Engineer: This site on a bacterial tRNA-binding domain-containing protein mixes hydrophobic side chains, charges of both signs and exposed loop backbone. A binder has to cover the oily parts without stranding the polar ones.

The target is: MLREHFMKINFKNIFSLFKPSSDNIIDDKVVVAEVLSFEKHPNADRLRVVKLNTGDKVVEPIVCGAFNFEVGDKVVLALPDAEITHNLRDPEGKPFTLTKATIRGVESQGMICAAYELGVGSLNDEPGILILKPEAQTGSKFSPDLIQ

The starting nanobody is: DVQLVESGGGLVQAGGSLRVSCAASGRTSSSYDYGWFRQAPGKEREFVAAIYPSGGSTYYADSVKGRFTISRDSAKNTVYLQMNSLKPEDTAVYYCAAGDYFYLNLLRNPEAYDYWGQGTQVTVSS

Predicted complex (target, then binder):
Amino acid sequence: MLREHFMKINFKNIFSLFKPSSDNIIDDKVVVAEVLSFEKHPNADRLRVVKLNTGDKVVEPIVCGAFNFEVGDKVVLALPDAEITHNLRDPEGKPFTLTKATIRGVESQGMICAAYELGVGSLNDEPGILILKPEAQTGSKFSPDLIQ
Amino acid sequence: DVQLVESGGGLVQAGGSLRVSCAASGRTSSSYDYGWFRQAPGKEREFVAAIYPSGGSTYYADSVKGRFTISRDSAKNTVYLQMNSLKPEDTAVYYCAAGDYFYLNLLRNPEAYDYWGQGTQVTVSS
Repeated sequence: MLREHFMKINFKNIFSLFKPSSDNIIDDKVVVAEVLSFEKHPNADRLRVVKLNTGDKVVEPIVCGAFNFEVGDKVVLALPDAEITHNLRDPEGKPFTLTKATIRGVESQGMICAAYELGVGSLNDEPGILILKPEAQTGSKFSPDLIQ
Repeated sequence: DVQLVESGGGLVQAGGSLRVSCAASGRTSSSYDYGWFRQAPGKEREFVAAIYPSGGSTYYADSVKGRFTISRDSAKNTVYLQMNSLKPEDTAVYYCAAGDYFYLNLLRNPEAYDYWGQGTQVTVSS
């Protein structure tokens, strides 16, 4: 048993998660990250370019249109190839796979999620990204219990 | 390299309907995301609706949901906004915008869009 679970470190063998398609869990590429720094976007006054720590590595640049965060905040980062299935407050929309995007000339390496992109808010809520509890573990998967 | 021209604005009574159009031209115009924004006098430009490329998902501001429908005709390179049950508070200049592969948290940020039309006036009388 343990030796087969040891192989999961090198493969897609997740011990408590290698079982079942019945879980409706957030994608592995939607993770808790810490804001390391940010600056104004070179081509847009109301956009920011952000550097994030995912625990494994630093991800930059990330283009973000929100202003409700500070250095040290815990946020939700969707990496390229993430499935965004809970980002609609109304389930009319179809899920989409996130890609890198060039936004006003800067190629963003992911998306910092707002509440509505994670299915826990409305598109018309106050503009902003979701800020997590300070104790949220950098590099872990997002779950709703991490919301303040 | 993308040009956007809005049309179809005008004066309409409250409760009425109007369709505005955005004709897109230029290279790769069919692959862009399109948004409708509006700006009333003395107010900031606000998000109305967005549509992804080619049969893609649509998104609406809560204030227009159920009343407005965004659509696109790929053959005509035209994006439409059908506005029903119009209210005086819908009075604004309506702008079409286009940009590349948006993240949803940027859909309602006008500075994320690369290309803009010059707008078409919609006036809803009481």

Analyst: Every structure and binding effect here is computed, and none is measured. Numbering is sequential along each chain, with no antibody scheme. The starting nanobody, our first running best, meets the target mainly through its CDR3 loop.

Engineer: Would you expect the first step, L to S at position 104 and N to S at position 105 in CDR3, to loosen its hold?

Analyst: No, the predicted hold is about unchanged, and the running best stays. Binder S104 packs against target L88 instead of F96 and keeps its backbone hydrogen bond to E117. Binder S105 bonds to target G65 instead of I112 and E117. The new contacts apparently offset the old.

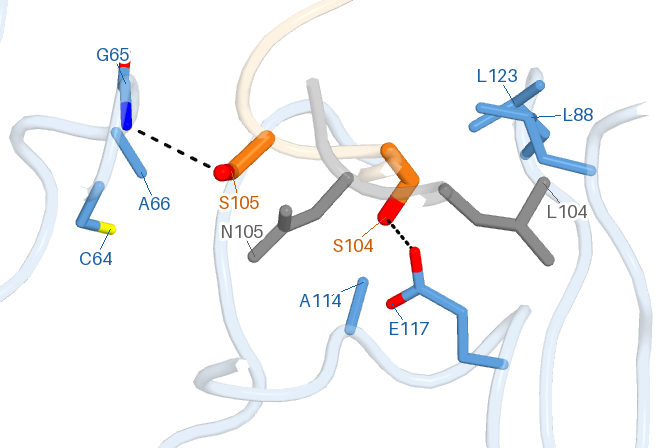
L to S at position 104 and N to S at position 105, old side chains gray and new orange, with target G65, L88 and E117 in blue. Here and below, any dashes link polar atoms that lie close in one sampled model; the description keeps to bonds found in a majority of the models.

Engineer: With L to R at position 104 and D to E at position 114 in CDR3, is the complex more or less stable?

Analyst: Far less stable, by prediction, with no reliable placement. Binder L104 lies against target F96 and E117, where arginine may fit poorly. Lengthening binder D114 could also disturb its salt bridge to target R104.

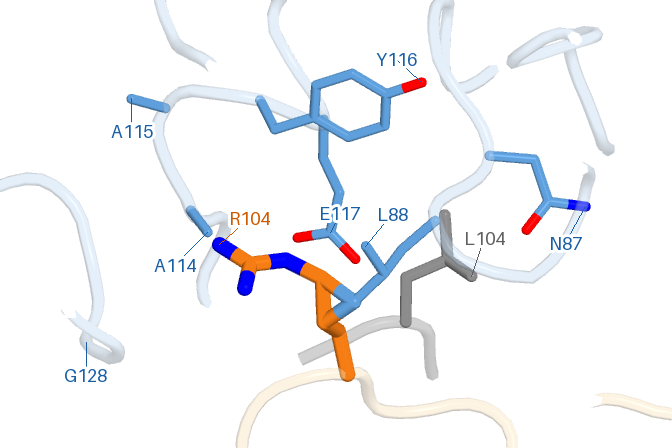
L to R at position 104, with target L88, Y116 and E117.

Engineer: What would you expect from T to H at position 58 in CDR2 and N to Y at position 105 in CDR3?

Analyst: Expect much weaker binding, with no clear bound arrangement. Binder T58 only grazes target E92, but N105 hydrogen-bonds to target I112 and E117. An aromatic ring may be too bulky there.

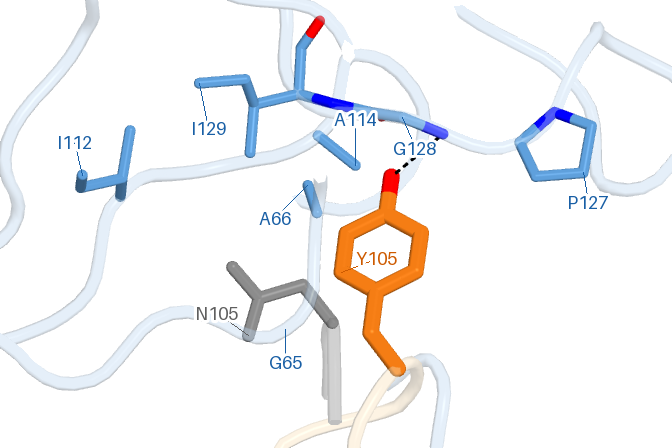
N to Y at position 105, with target G65, I112 and G128.

Engineer: Would E to I at position 111 and A to M at position 112, both in CDR3, loosen the hold?

Analyst: Yes, the predicted hold loosens greatly, leaving the pose uncertain. Binder E111 hydrogen-bonds to the backbone of target D45 and R46, which isoleucine's side chain cannot do. Methionine may also crowd target L47, which binder A112 just brushes.

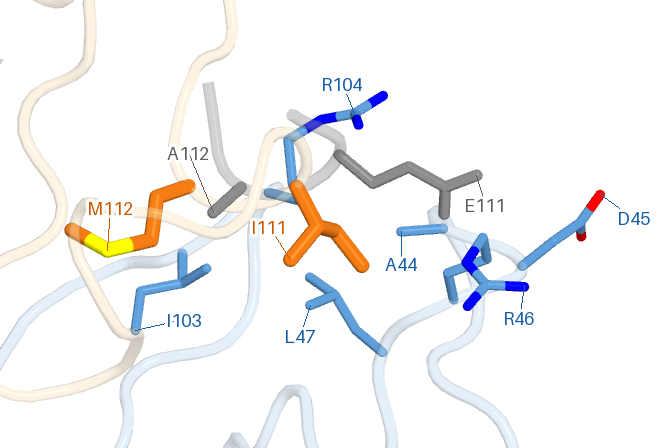
E to I at position 111 and A to M at position 112, overlaid on the earlier pose with target D45, R46 and L47.

Engineer: Is the complex more or less stable with D to I at position 100 and L to K at position 106 in CDR3?

Analyst: Much less stable in the prediction, with no dependable pose. Binder D100 only skims target A101 and T102, while L106 rests on target I103. Lysine plausibly puts a charge into that hydrophobic contact.

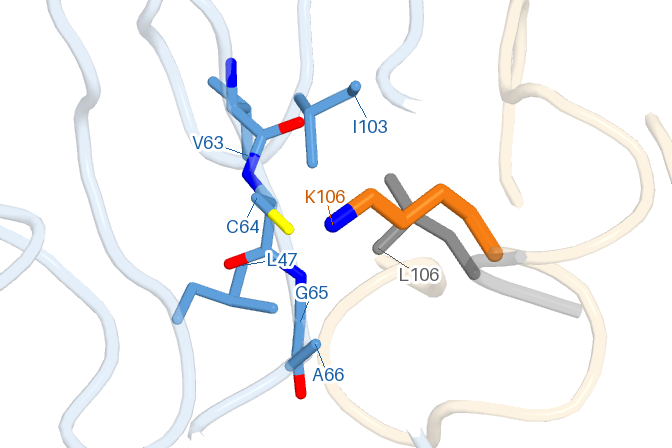
L to K at position 106, overlaid on the earlier pose with target L47, V63 and I103.

Engineer: What should I expect from R to T at position 108 and E to R at position 111 in CDR3?

Analyst: Expect weaker binding, likely, and an uncertain placement. Binder R108 bonds to the backbone of target L123, which threonine may not reach. At position 111, arginine cannot replace glutamate as a hydrogen-bond acceptor.

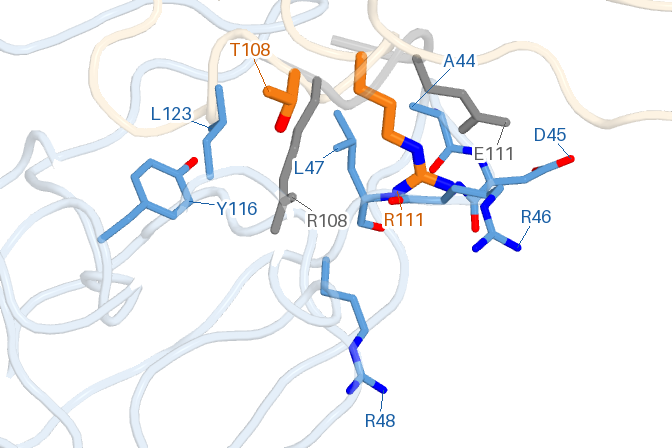
R to T at position 108 and E to R at position 111, overlaid on the earlier pose with target D45, R46 and L123.

Engineer: Would T to I at position 58 in CDR2 and Y to S at position 103 in CDR3 loosen the hold?

Analyst: No, the predicted hold tightens, and this becomes the running best. Binder Y103 spans a patch including target L98, I103 and M111 and bonds to nearby backbone; serine keeps only the M111 contact. Binder I58 has no lasting partner. The pose shifts, bringing binder D100 against target A101. Perhaps the smaller residue allows better seating, but the contacts alone don't explain the gain.

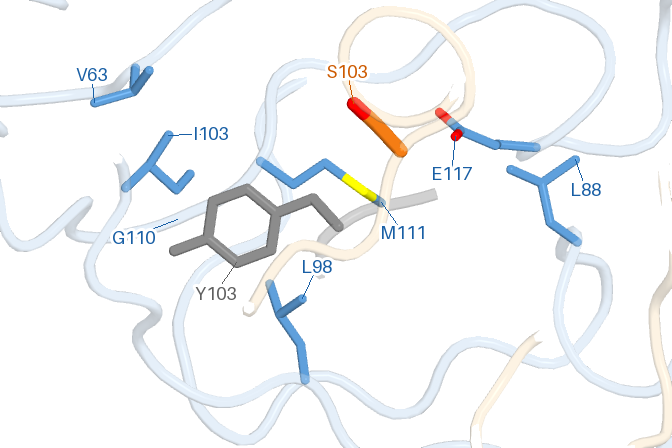
Y to S at position 103, with target L98, I103 and M111.

Engineer: With F to V at position 102 and E to R at position 111 in CDR3, is that complex more or less stable?

Analyst: Far less stable, as modelled, with no trustworthy pose. Valine probably covers target F96 and L98 less well than binder F102 does, and arginine again removes the carboxylate that holds the backbone of target D45 and R46.

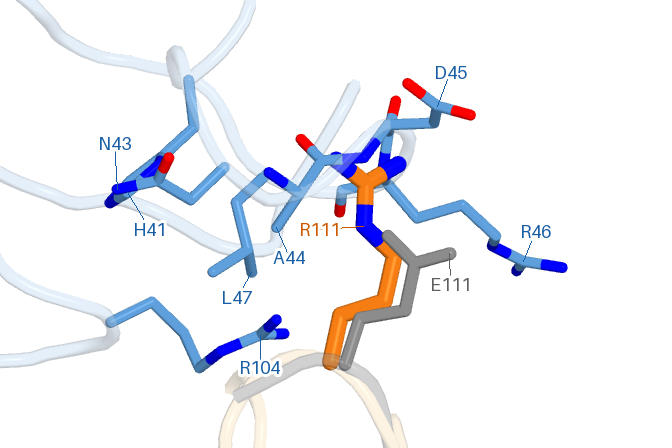
E to R at position 111, overlaid on the earlier pose with target A44, D45 and R46.

Engineer: What would you expect from S to W at position 57 in CDR2 and D to Y at position 100 in CDR3?

Analyst: Expect weaker binding. Binder position 57 trades a glancing contact with target D90 for equally faint ones with R89 and P91. Binder Y100 meets target A101, as aspartate does. These similar contacts leave the loss unexplained.

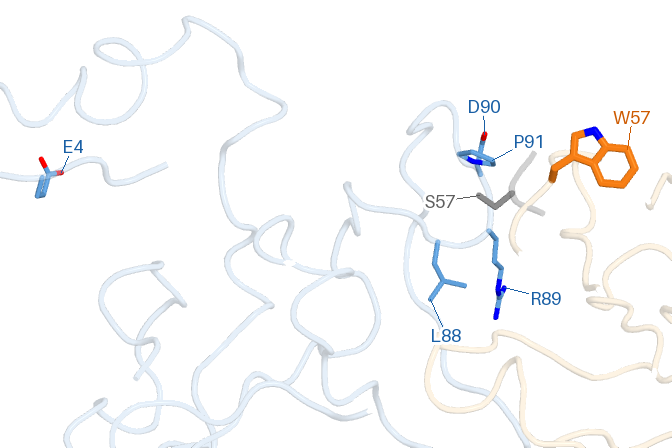
S to W at position 57, with target R89, D90 and P91.

Engineer: Would L to P at position 104 and Y to W at position 113 in CDR3 loosen the hold?

Analyst: Yes, sharply in the prediction, and the placement becomes unclear. Binder L104 touches target Y116 and bonds through its backbone to E117. Proline lacks an amide hydrogen and constrains the loop, so it may break that arrangement. Binder Y113 merely grazes target R104.

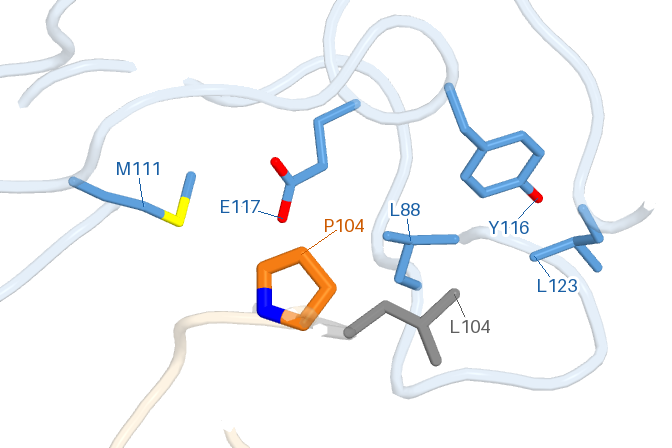
L to P at position 104, with target Y116, E117 and L123.

Engineer: Is the complex more or less stable with S to T at position 31 in CDR1 and Y to L at position 52 in CDR2?

Analyst: Less stable, by prediction. Neither position has a steady target contact before or after, yet binder D114 stops packing against target R104. The effect may be indirect.

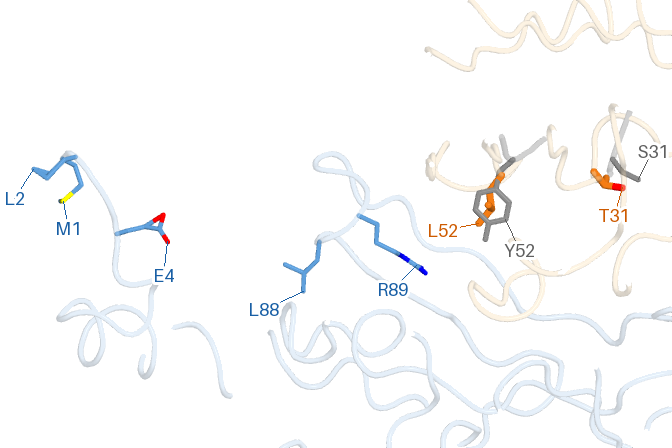
S to T at position 31 and Y to L at position 52, with target E4, L88 and R89.

Engineer: What should I expect from N to D at position 109 and A to Q at position 112 in CDR3?

Analyst: Expect much weaker binding, without a settled pose. Binder N109 bonds to the backbone of target R46, and aspartate adds a charge there. Binder A112 now sits against target L47, where glutamine may lack room.

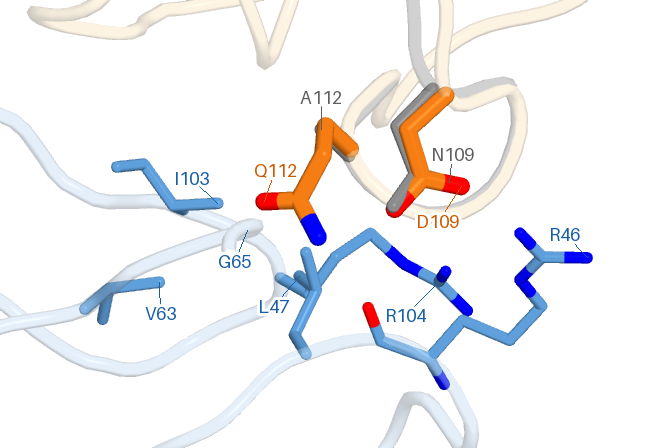
N to D at position 109 and A to Q at position 112, overlaid on the earlier pose with target R46 and L47.

Engineer: Would Y to Q at position 52 in CDR2 and A to F at position 112 in CDR3 loosen the hold?

Analyst: Yes, the modelled hold loosens greatly, and no convincing pose emerges. Binder Y52 has no steady partner here, so crowding between phenylalanine and target L47 is the simpler inference. It also fits the methionine and glutamine variants, although none isolates position 112.

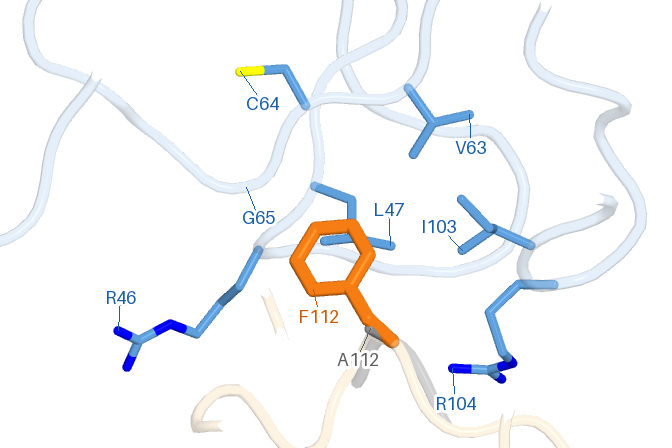
A to F at position 112, overlaid on the earlier pose with target L47, I103 and R104.

Engineer: With Y to A at position 59 in CDR2 and N to V at position 109 in CDR3, is the complex more or less stable?

Analyst: About equally stable, as computed, so the running best stays. Binder position 59 gives up packing against target L123, while position 109 trades its hydrogen bond for packing against target R46, L47 and G65. The pose shifts, adding contacts with target R46 and P127 and losing others with A101 and R104. These changes seem to cancel.

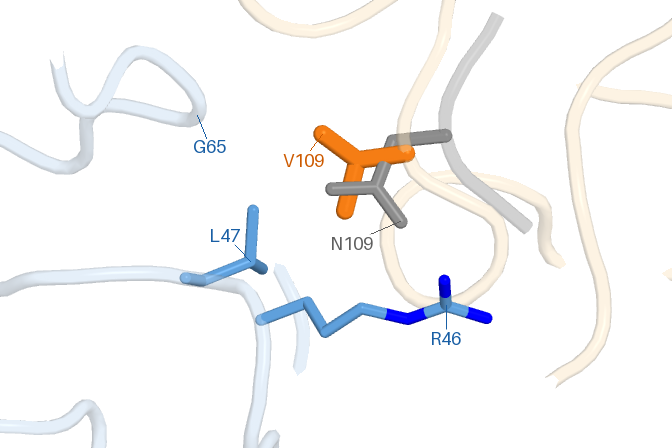
N to V at position 109, with target R46, L47 and G65.

Engineer: What would you expect from S to D at position 31 in CDR1 and S to Y at position 103 in CDR3?

Analyst: Expect weaker binding, likely. The restored tyrosine reaches target L98 as well as M111, but binder D100, N105 and D114 lose contacts with target A101, G65 and R104, respectively. Position 31 still has no steady partner. This fits a preference for serine at 103, though the added charge could contribute.

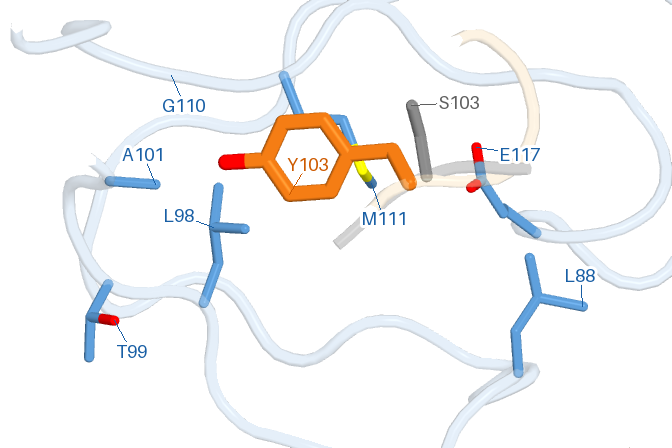
S to Y at position 103, with target L98 and M111.

Engineer: Would G to N at position 56 in CDR2 and D to Y at position 100 in CDR3 loosen the hold?

Analyst: Yes, the predicted hold is far looser. Binder N56 newly brushes target P91, and Y100 keeps target A101 while adding R89 packing and a hydrogen bond to T99. Binder L104 loses target Y116. The contacts hardly explain so large a drop; losing glycine's flexibility or aspartate's charge may matter.

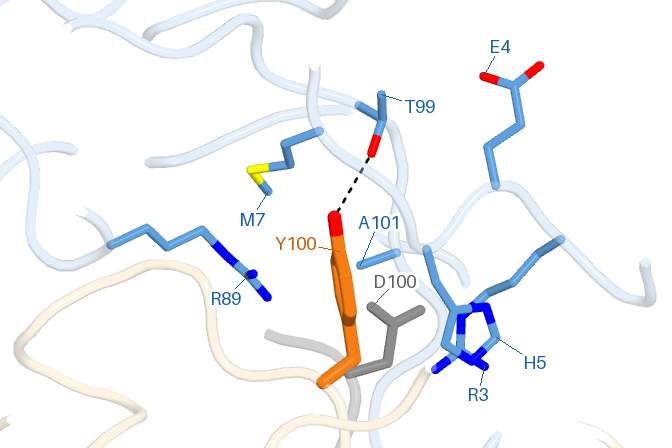
D to Y at position 100, with target R89, T99 and A101.

Engineer: Is the complex more or less stable with S to G at position 57 in CDR2 and Y to T at position 101 in CDR3?

Analyst: More stable, by prediction, and both substitutions join the running best. Where binder S57 grazes target D90, G57 forms a backbone-to-backbone hydrogen bond with target R89. Binder T101 gives up tyrosine's packing against target I103 and just brushes L88 and R89. Meanwhile, binder D100 gains a salt bridge to target R89, F102 reaches target M111, and R108 bonds to target L123. Smaller side chains may let both loops settle, though neither substitution earns the credit alone.

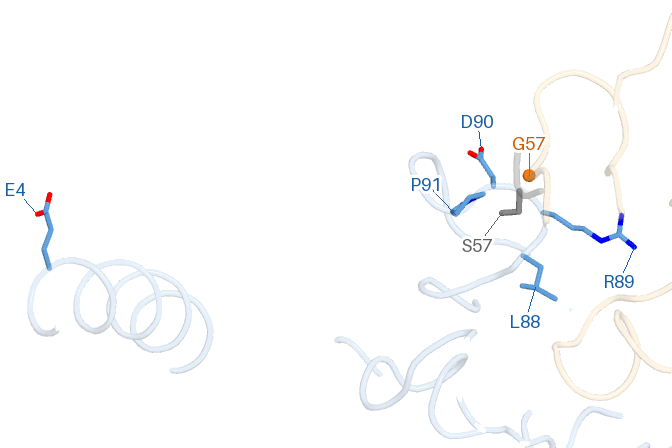
S to G at position 57, with target R89, D90 and P91.

Engineer: What should I expect from Y to L at position 52 in CDR2 and N to R at position 105 in CDR3?

Analyst: Expect far weaker binding, with no reliable placement. Binder Y52 now lies against target L88 and R89, and N105 nestles against target G65 and G128, bonding to the latter's backbone. Leucine may cover less surface, and arginine may be too long.

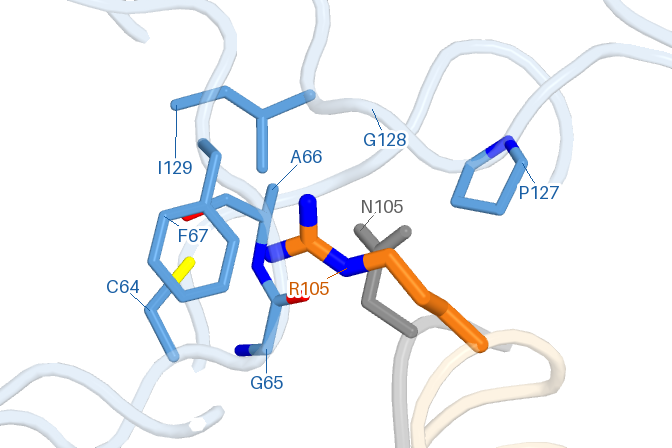
N to R at position 105, overlaid on the earlier pose with target G65, P127 and G128.

Engineer: Which design is best overall?

Analyst: The one carrying S to G at position 57, T to I at position 58, Y to T at position 101 and Y to S at position 103. Its predicted binding is far better than the starting nanobody's, with moderate confidence in the interface.

Its sequence is: DVQLVESGGGLVQAGGSLRVSCAASGRTSSSYDYGWFRQAPGKEREFVAAIYPSGGGIYYADSVKGRFTISRDSAKNTVYLQMNSLKPEDTAVYYCAAGDTFSLNLLRNPEAYDYWGQGTQVTVSS

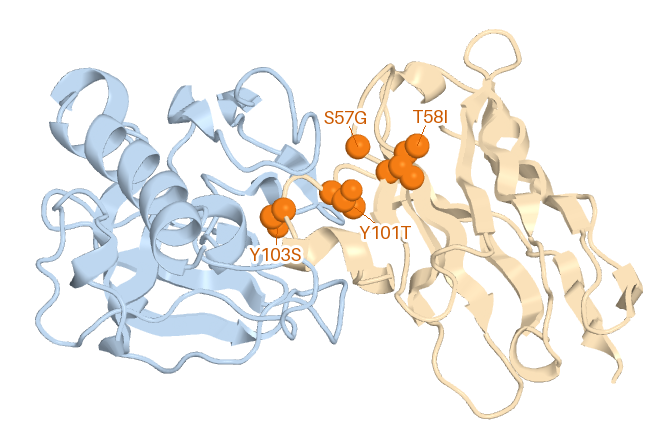
The whole final complex, target pale blue and binder pale orange, with side chains that differ from the start as orange spheres.

Engineer: What does this target want from a binder?

Analyst: The predictions favor an interface carried by CDR3. Aromatic binder F102 covers the hydrophobic patch around target F96, L98 and M111, while L104 offers its backbone to target E117. Polar binder N105, R108, E111 and D114 hydrogen-bond to the target's loop backbone. Target R89 is held by acidic binder D33 and D100, the Y52 ring and the G57 backbone, and target R46 pairs with the binder's framework E44.

They also favor small residues at binder positions 57, 101, 103 and 112, and tolerate serines at 104 and 105, or alanine at 59 with valine at 109. They disfavor bulk at 105 or 112, proline or arginine at 104, lysine at 106, and replacing Y52, D100 or E111. Because every step pairs substitutions, each preference for a single position remains an inference.